User: What chemical problem does this site pose for a binder?

Model: The target, a high-potential iron-sulfur protein from a Myxococcales bacterium, offers a surface of helix and loops where greasy side chains lie among polar and charged ones. A binder has to cover the former without leaving the latter short of water or partners.

User: The target sequence, possibly one domain of the protein, is: MATVLIAPSALLGCGKKSLTCTDTAGLSADEVNMRTVLGYVDLSGDPAKPCSTCQLYKPAAPDQCGGCQIMKGPVHPAGTCKSWAKKA

The starting nanobody, numbered sequentially rather than by an antibody scheme, is: DVQLVESGGGLVQPGGSLRLSCAASGRTVSILLMGWFRQAPGKAREFVVAINLLGRTKDAVSLEGRFTISRDNAKNTVYLQINSLRPEDTAVYYCASGFGVDPDEYPDESSYDYWGQGTLVTVSS

This is the structural model for those sequences.
């Protein structure tokens, strides 16, 4: 039997960047201030209240920032804010 | 950055009705939790009723449904309708706003970031 060539997943140089959803470039000052007033954070301190299960969340692909119905800008699926709402 | 001004308080007779107004500025009430609290002389401030941005309401069960909140987005105003007024309803009524959406949190004053100055309702004895 000849030596089997192992073709490992050729992900050379692939360091995974952790997802962040804090880039507010392009938002108006009022839109940025709304995020601050709502207390948006990329990582919820309460695992029961992440954006991914919020009624107001606009999902995107699994490794991308989503959105919010009442707040402009990128929203992390593990994030949260003061307006987190359980799905009805 | 939200300012709240209550109005419509005054002297009323038992069994009457009264509508209080809370005019908001700085932010639209359509994205806010809006609540009413009251404080009788010598008592702690207590929750009356609130409405969130999705239109979900909760009132204090002890008030027996006599207090109803409504919202007028065009005027950026919320209202408190008080029916079947009793002398024990005499209090300063406060409008408050926050950003929460869970009705179980509406009674907690910590859910509200902005408060009005209050309007006095006196029900004659």
């Amino acid at each position: 039997m000849a030596t089997v060539l192992i073709a490992p997943s050729a992900l050379l140089g692939c360091g995974k960047k952790s997802l962040t959803c804090t880039d507010t470039a392009g938002l108006s000052a009022d839109e940025v201030n709304m995020r601050t007033v709502l207390g948006y954070v990329d990582l919820s301190g309460d695992p029961a209240k992440p954006c991914s299960t919020c009624q107001l969340y606009k999902p995107a692909a699994p490794d991308q920032c989503g959105g919010c119905q009442i707040m402009k800008g990128p929203v992390h699926p593990a994030g949260t804010c003061k307006s987190w709402a359980k799905k009805a | 950055d939200v300012q709240l001004v209550e109005s419509g308080g005054g002297l009323v007779q038992p069994g009457g009705s009264l509508r209080l107004s809370c005019a908001a500025s700085g932010r639209t009430v359509s994205i806010l939790l809006m609540g009413w609290f009251r404080q009788a002389p010598g008592k702690a401030r207590e929750f009356v009723v609130a409405i969130n941005l999705l239109g979900r309401t909760k009132d204090a069960v002890s008030l027996e449904g006599r207090f109803t909140i409504s919202r007028d987005n065009a005027k950026n105003t919320v209202y408190l309708q008080i029916n079947s007024l009793r002398p024990e309803d005499t209090a300063v009524y406060y409008c408050a706003s926050g950003f929460g959406v869970d009705p179980d949190e509406y009674p907690d004053e910590s859910s509200y970031d902005y408060w009005g100055q209050g309007t006095l309702v006196t029900v004659s004895s």

How should I read the answers about its mutants?

Model: All structures and outcomes here are computed, so real binding may differ. Each mutant is built on the current lead and compared with it. That is initially the starting design, which the model cannot place reliably on the target.

User: What happens with Leu53→Lys in CDR2 and Gly100→Lys in CDR3?

Model: This mutant is more likely to bind, by the model, and becomes the current lead. A defined pose appears, yet Lys53 makes no lasting contact and Lys100 only grazes target Lys82. The contacts don't explain the gain.

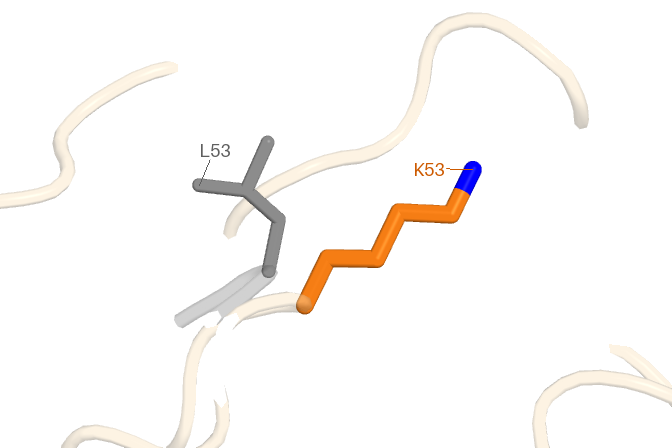
Leu53→Lys with no target residue near enough to draw, in close-up colours of gray for old side chains, orange for new and blue for the target. Dashes in these pictures mark polar contacts in a single prediction; the description keeps to bonds found in a majority of the models.

User: And Leu32→Tyr in CDR1 with Val101→Ile in CDR3?

Model: The pair comes out far behind in the prediction. In the current lead, Leu32 brushes target Leu38, Ile70 and Ser83, while Val101 rests on target Leu56. Both replacements are larger and may fit poorly, as the pose becomes uncertain.

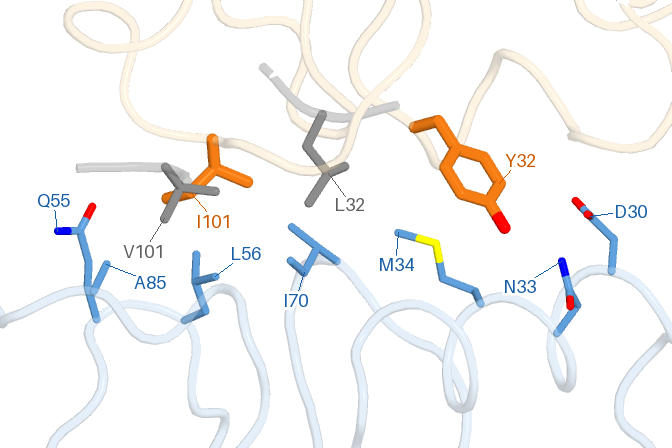
Leu32→Tyr and Val101→Ile, with target Met34, Leu56 and Ile70.

User: What about Leu32→Phe with Phe99→Asp in CDR3?

Model: These are expected to hurt badly, and no reliable pose remains. Phe99 lies against target Val37, Leu38 and Lys82, with a backbone hydrogen bond to target Ser83. A carboxylate is costly to bury on such greasy surface, though the new ring at 32 may also contribute.

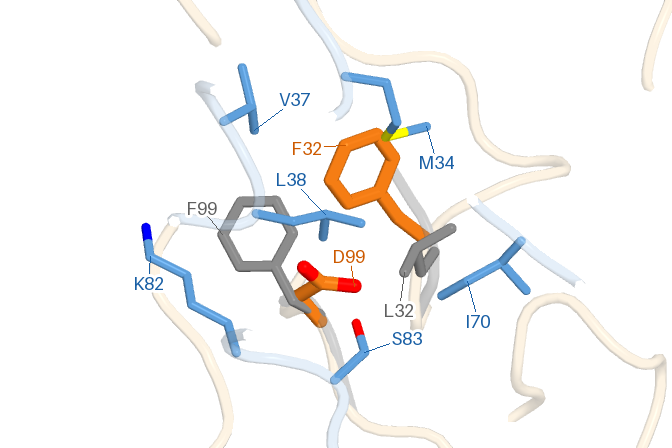
Phe99→Asp and Leu32→Phe, with target Val37, Leu38, Ile70 and Lys82.

User: How does Ser30→Thr in CDR1 fare alongside Lys100→Leu?

Model: It falls behind in the prediction. Ser30 sits against target Val37, and Lys100 is at the fringe by target Lys82. The mutant adds a methyl, removes a charge and loses its defined pose, for reasons these modest contacts don't reveal.

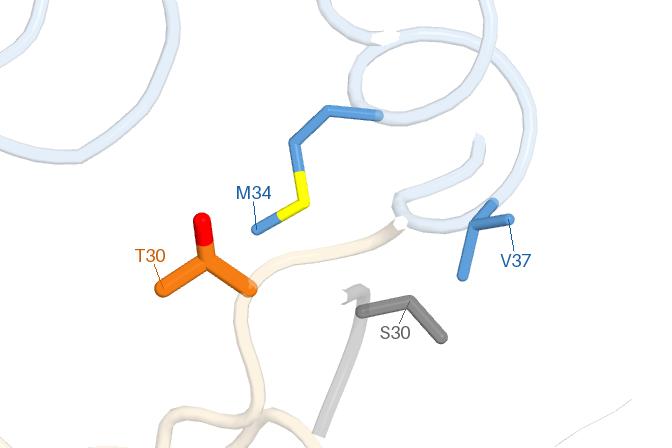
Ser30→Thr, with target Met34 and Val37.

User: Leu54→His in CDR2, together with Asp102→Arg in CDR3?

Model: By the model, this mutant is much less likely to bind. Leu54 leans on target Ile70, and Asp102 forms a salt bridge with target Lys86. Arginine would turn that attraction into repulsion and histidine is more polar than leucine, so either could account for the unsettled pose.

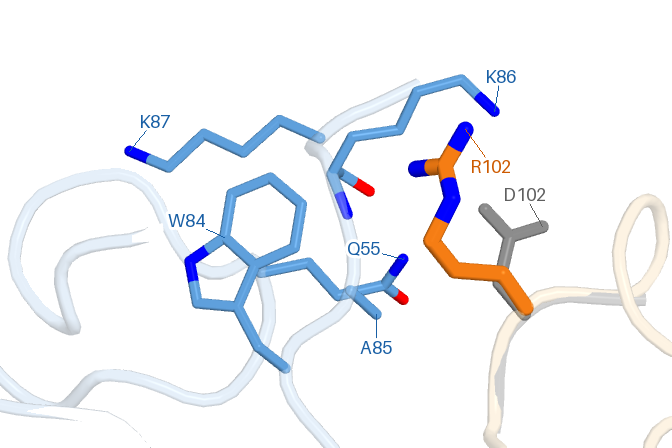
Asp102→Arg, with target Ala85, Lys86 and Lys87.

User: Suppose Leu32→Phe is paired with Leu54→Ile?

Model: That is predicted to be very harmful, with no dependable placement. Both leucines lie near target Ile70, and both replacements stay hydrophobic. A flat ring or a branch next to the backbone may simply be the wrong shape.

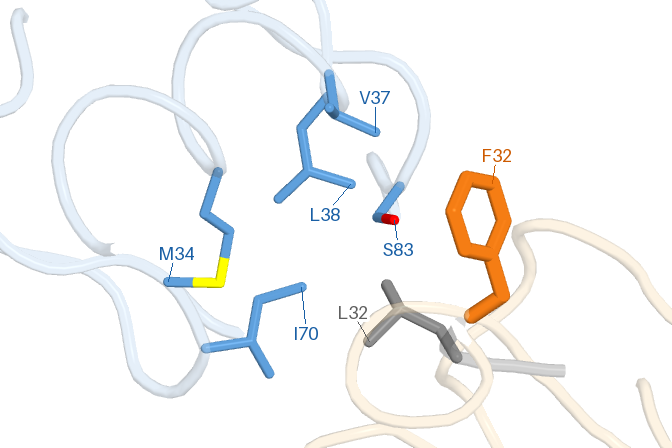
Leu32→Phe, with target Leu38, Ile70 and Ser83.

User: And Ser30→Trp with Leu32→His?

Model: The model finds this mutant less likely to bind and cannot settle its pose. Rings replace a small residue against target Val37 and a leucine beside target Leu38. Every ring tried at 32 has fared poorly, suggesting limited room, although each came with another mutation.

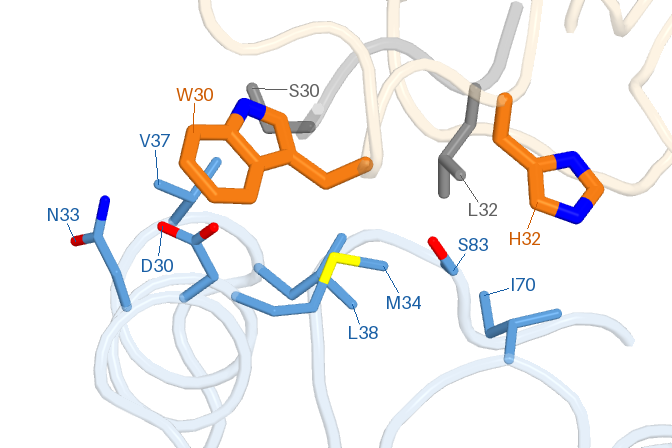
Ser30→Trp and Leu32→His, with target Met34, Val37 and Leu38.

User: What do Thr28→Asp and Ser30→Val do in CDR1?

Model: They are expected to help, and both enter the current lead. Asp28 meets target Asn33, where threonine had no regular partner. Val30 keeps serine's contact with target Val37 and adds Met34, plausibly because a small nonpolar group suits that helix face. The gain comes despite losing the hydrogen bond from binder Arg27 to target Asn33 and the salt bridge from binder Asp104 to target Lys86.

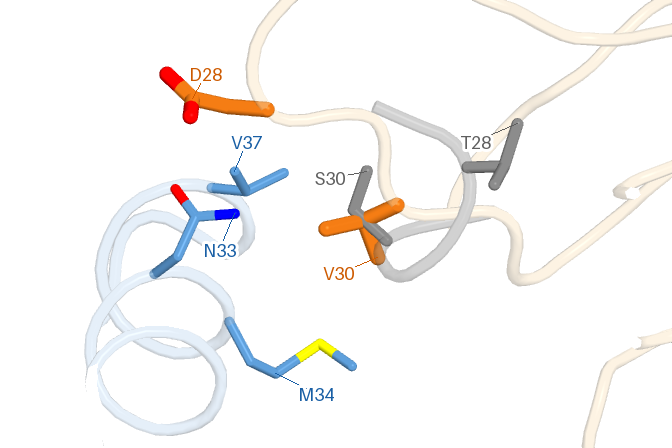
Ser30→Val and Thr28→Asp, with target Asn33, Met34 and Val37.

User: What about Asp28→Thr with Val101→Trp?

Model: This combination is predicted to be harmful. Asp28's contact with target Asn33 and Val101's with target Leu56 give way to an uncertain pose. Tryptophan may be too bulky there, but its effect is not separable from the reversion.

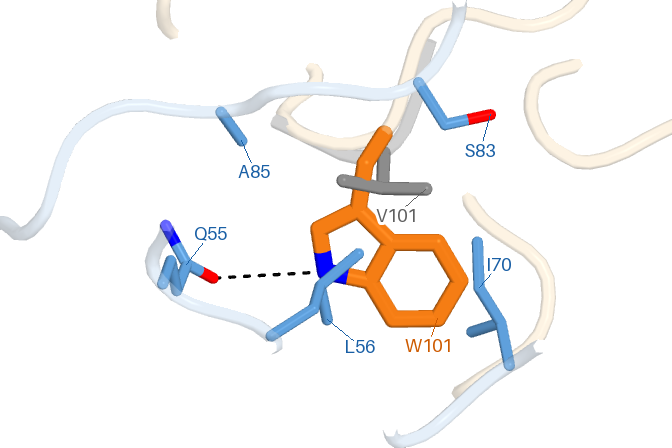
Val101→Trp, with target Leu56, Ile70 and Ser83.

User: How about Lys53→Tyr with Phe99→Ala?

Model: The mutant comes out behind in the prediction. Tyr53 reaches target Ile70, whereas lysine only skimmed target Met34. Ala99 keeps target Lys82 and the backbone bond to Ser83 but lets go of Val37 and Leu38. The binder shifts, losing Leu54's contact with target Ile70 and Arg56's hydrogen bond to target Gln55. The ring at 99 probably helps anchor it.

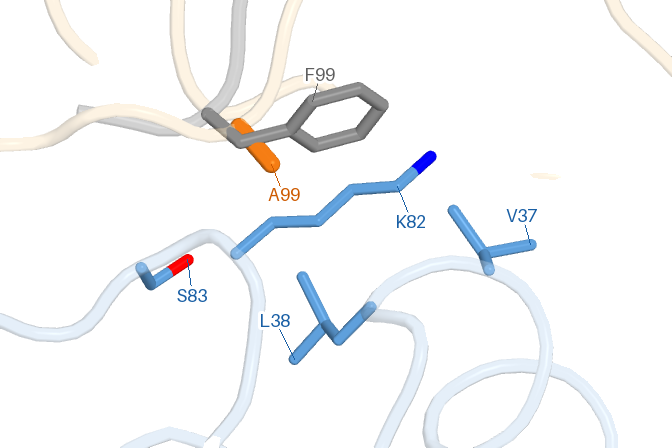
Phe99→Ala, with target Val37, Leu38, Lys82 and Ser83.

User: And Phe99→Tyr with Val101→Met?

Model: These come out ahead in the prediction and join the current lead. Tyr99 preserves all of phenylalanine's contacts. Met101 touches target Ile70 as well as Leu56, perhaps because a long, flexible chain can bridge them. Binder Leu32 also settles onto target Leu38, and binder Asp102 onto target Ala85. Less favorably, binder Asp28 loses its packing against target Asn33 and nears the like-charged target Asp30.

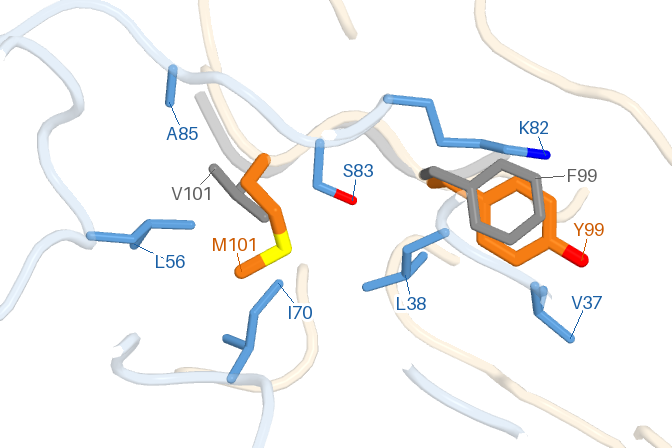
Phe99→Tyr and Val101→Met, with target Val37, Leu38, Leu56 and Ile70.

User: What follows from Leu54→Gly with Asp102→Met?

Model: Predicted binding drops sharply, and the pose is no longer clear. Glycine has no side chain to offer target Ile70. Methionine could cover target Ala85 but cannot replace the salt bridge to Lys86.

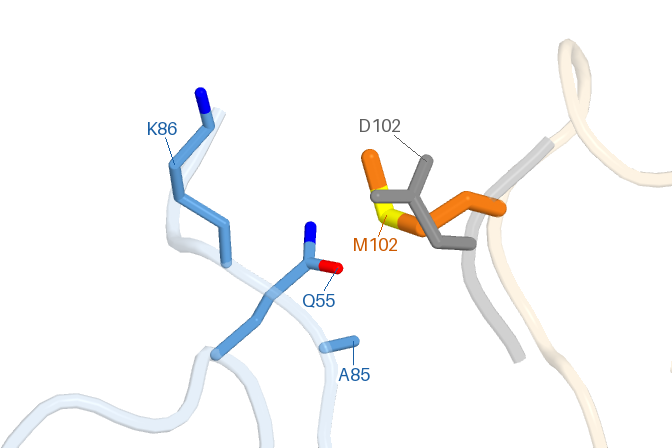
Asp102→Met, with target Gln55, Ala85 and Lys86.

User: And Leu54→Pro with Asp102→Glu?

Model: This mutant, too, is far less likely to bind, by the model, and lacks a trustworthy pose. Glutamate keeps the charge, but its extra carbon may misplace it relative to target Lys86. Alternatively, proline may distort the loop that holds Leu54 against target Ile70.

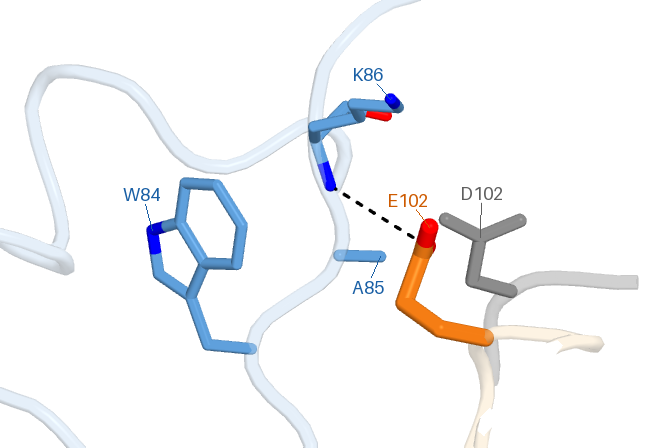
Asp102→Glu, with target Trp84, Ala85 and Lys86.

User: What about Leu54→Met and Arg56→Thr, both in CDR2?

Model: They are predicted to be harmless but bring no gain, so the current lead stays. Met54 only brushes target Gln69 and Ile70, and Thr56 gives up arginine's hydrogen bond to target Gln55. Neither original contact seems essential, which points toward the partner mutations in earlier setbacks involving 54.

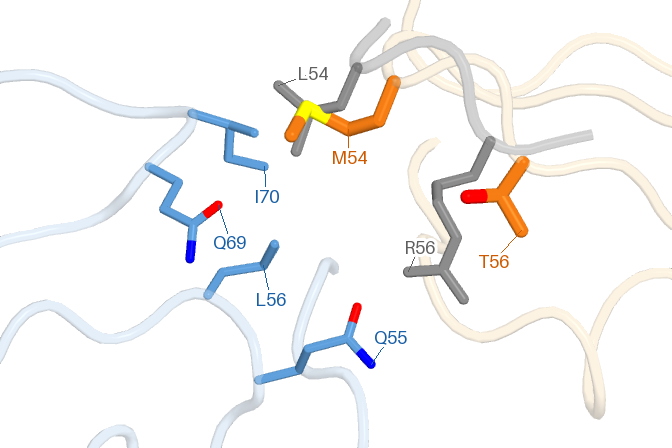
Leu54→Met and Arg56→Thr, with target Gln55, Gln69 and Ile70.

User: How does Asp28→Thr do with Ile31→Pro in CDR1?

Model: The pair is predicted to be helpful, and this mutant becomes the current lead. Position 28 loses a backbone hydrogen bond to target Asn33 but sheds its charge near target Asp30. Neither new residue holds the target, nor did Ile31. Instead, binder Val29 moves onto target Asn33, Met34 and Val37, while binder Val30 and Leu54 loosen their contacts. Proline may reshape the loop, or relief of repulsion may let it resettle.

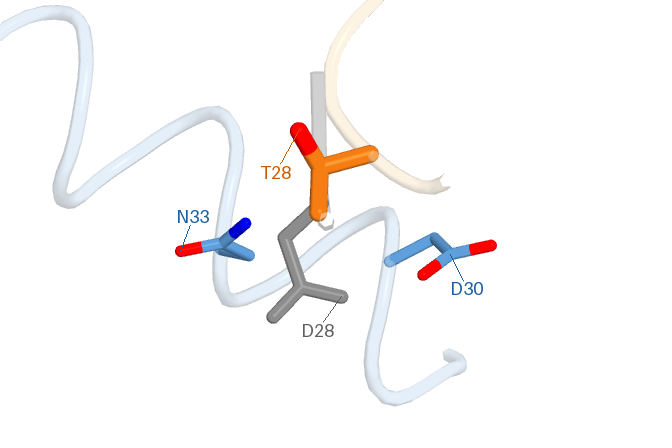
Asp28→Thr, with target Asp30 and Asn33.

User: And Val30→Met with Asp102→Gln?

Model: These are expected to hurt. Met30 loses valine's faint touch on target Met34. Gln102 lies against target Ala85 and Lys86 and keeps the hydrogen bond to that lysine's backbone, but a neutral amide cannot form the salt bridge. The missing charge is the likelier cause.

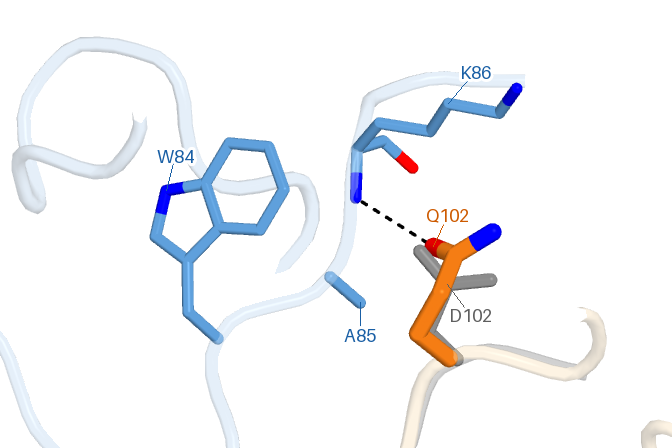
Asp102→Gln, with target Trp84, Ala85 and Lys86.

User: What about Leu54→Phe with Asp102→Thr?

Model: The prediction puts this mutant far behind. Phe54 presses on target Ile70, which leucine now only grazes. Thr102 keeps the hydrogen bond to the backbone of target Lys86 but loses the salt bridge and Ala85. Also gone are binder Asp104's bridge to Lys86, which the current lead has regained, Val29's contact with target Asn33 and Leu32's with target Leu38. One firmer contact apparently cannot offset these losses.

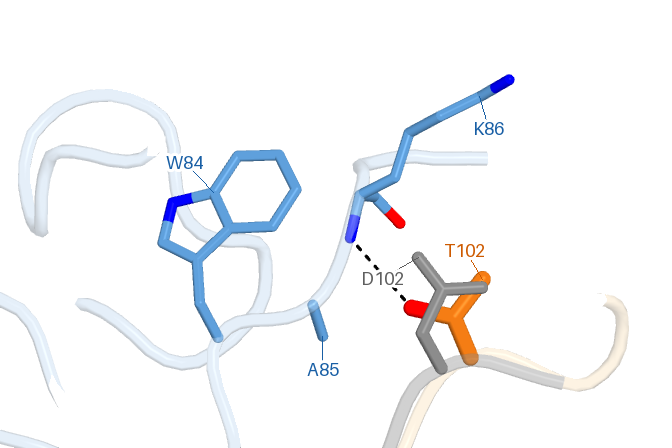
Asp102→Thr, with target Trp84, Ala85 and Lys86.

User: Which design is best overall?

Model: The current lead, carrying Ser30→Val, Ile31→Pro, Leu53→Lys, Phe99→Tyr, Gly100→Lys and Val101→Met. By the model it is far more likely to bind than the start, though its interface is predicted with only moderate confidence.

Its sequence is: DVQLVESGGGLVQPGGSLRLSCAASGRTVVPLLMGWFRQAPGKAREFVVAINKLGRTKDAVSLEGRFTISRDNAKNTVYLQINSLRPEDTAVYYCASGYKMDPDEYPDESSYDYWGQGTLVTVSS

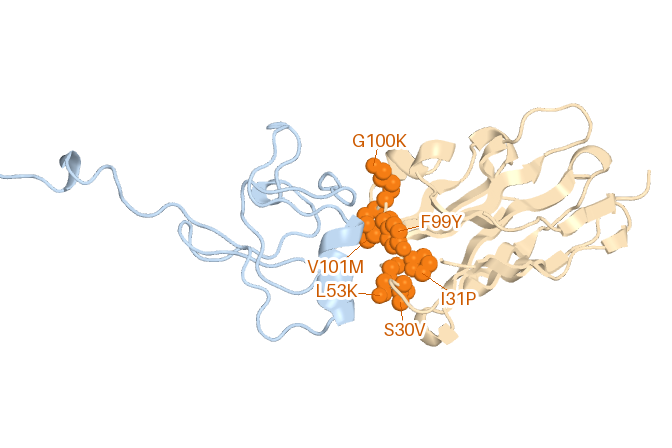
The final complex, with the target pale blue, the binder pale orange and side chains that differ from the start as orange spheres.

User: So what does this target want from a binder?

Model: The predictions favor a hydrophobic core with acidic groups beside it. In CDR3, that means an aromatic ring at 99 over target Val37, Leu38 and Lys82, with its backbone bonded to Ser83, and a flexible methionine at 101 across target Leu56 and Ile70. Aspartates at 102 and 104 pair with target Lys86. CDR1 supplies compact aliphatic side chains, Val29 on the target helix and Leu32 against target Leu38 and Ile70. In CDR2, Arg56's bond to target Gln55 looks optional.

The predictions disfavor rings at 32, small or charged residues at 99, isoleucine or tryptophan at 101, any tested replacement of Asp102, and possibly an acid near target Asp30. Because every mutant carries two mutations, each of these preferences is an inference.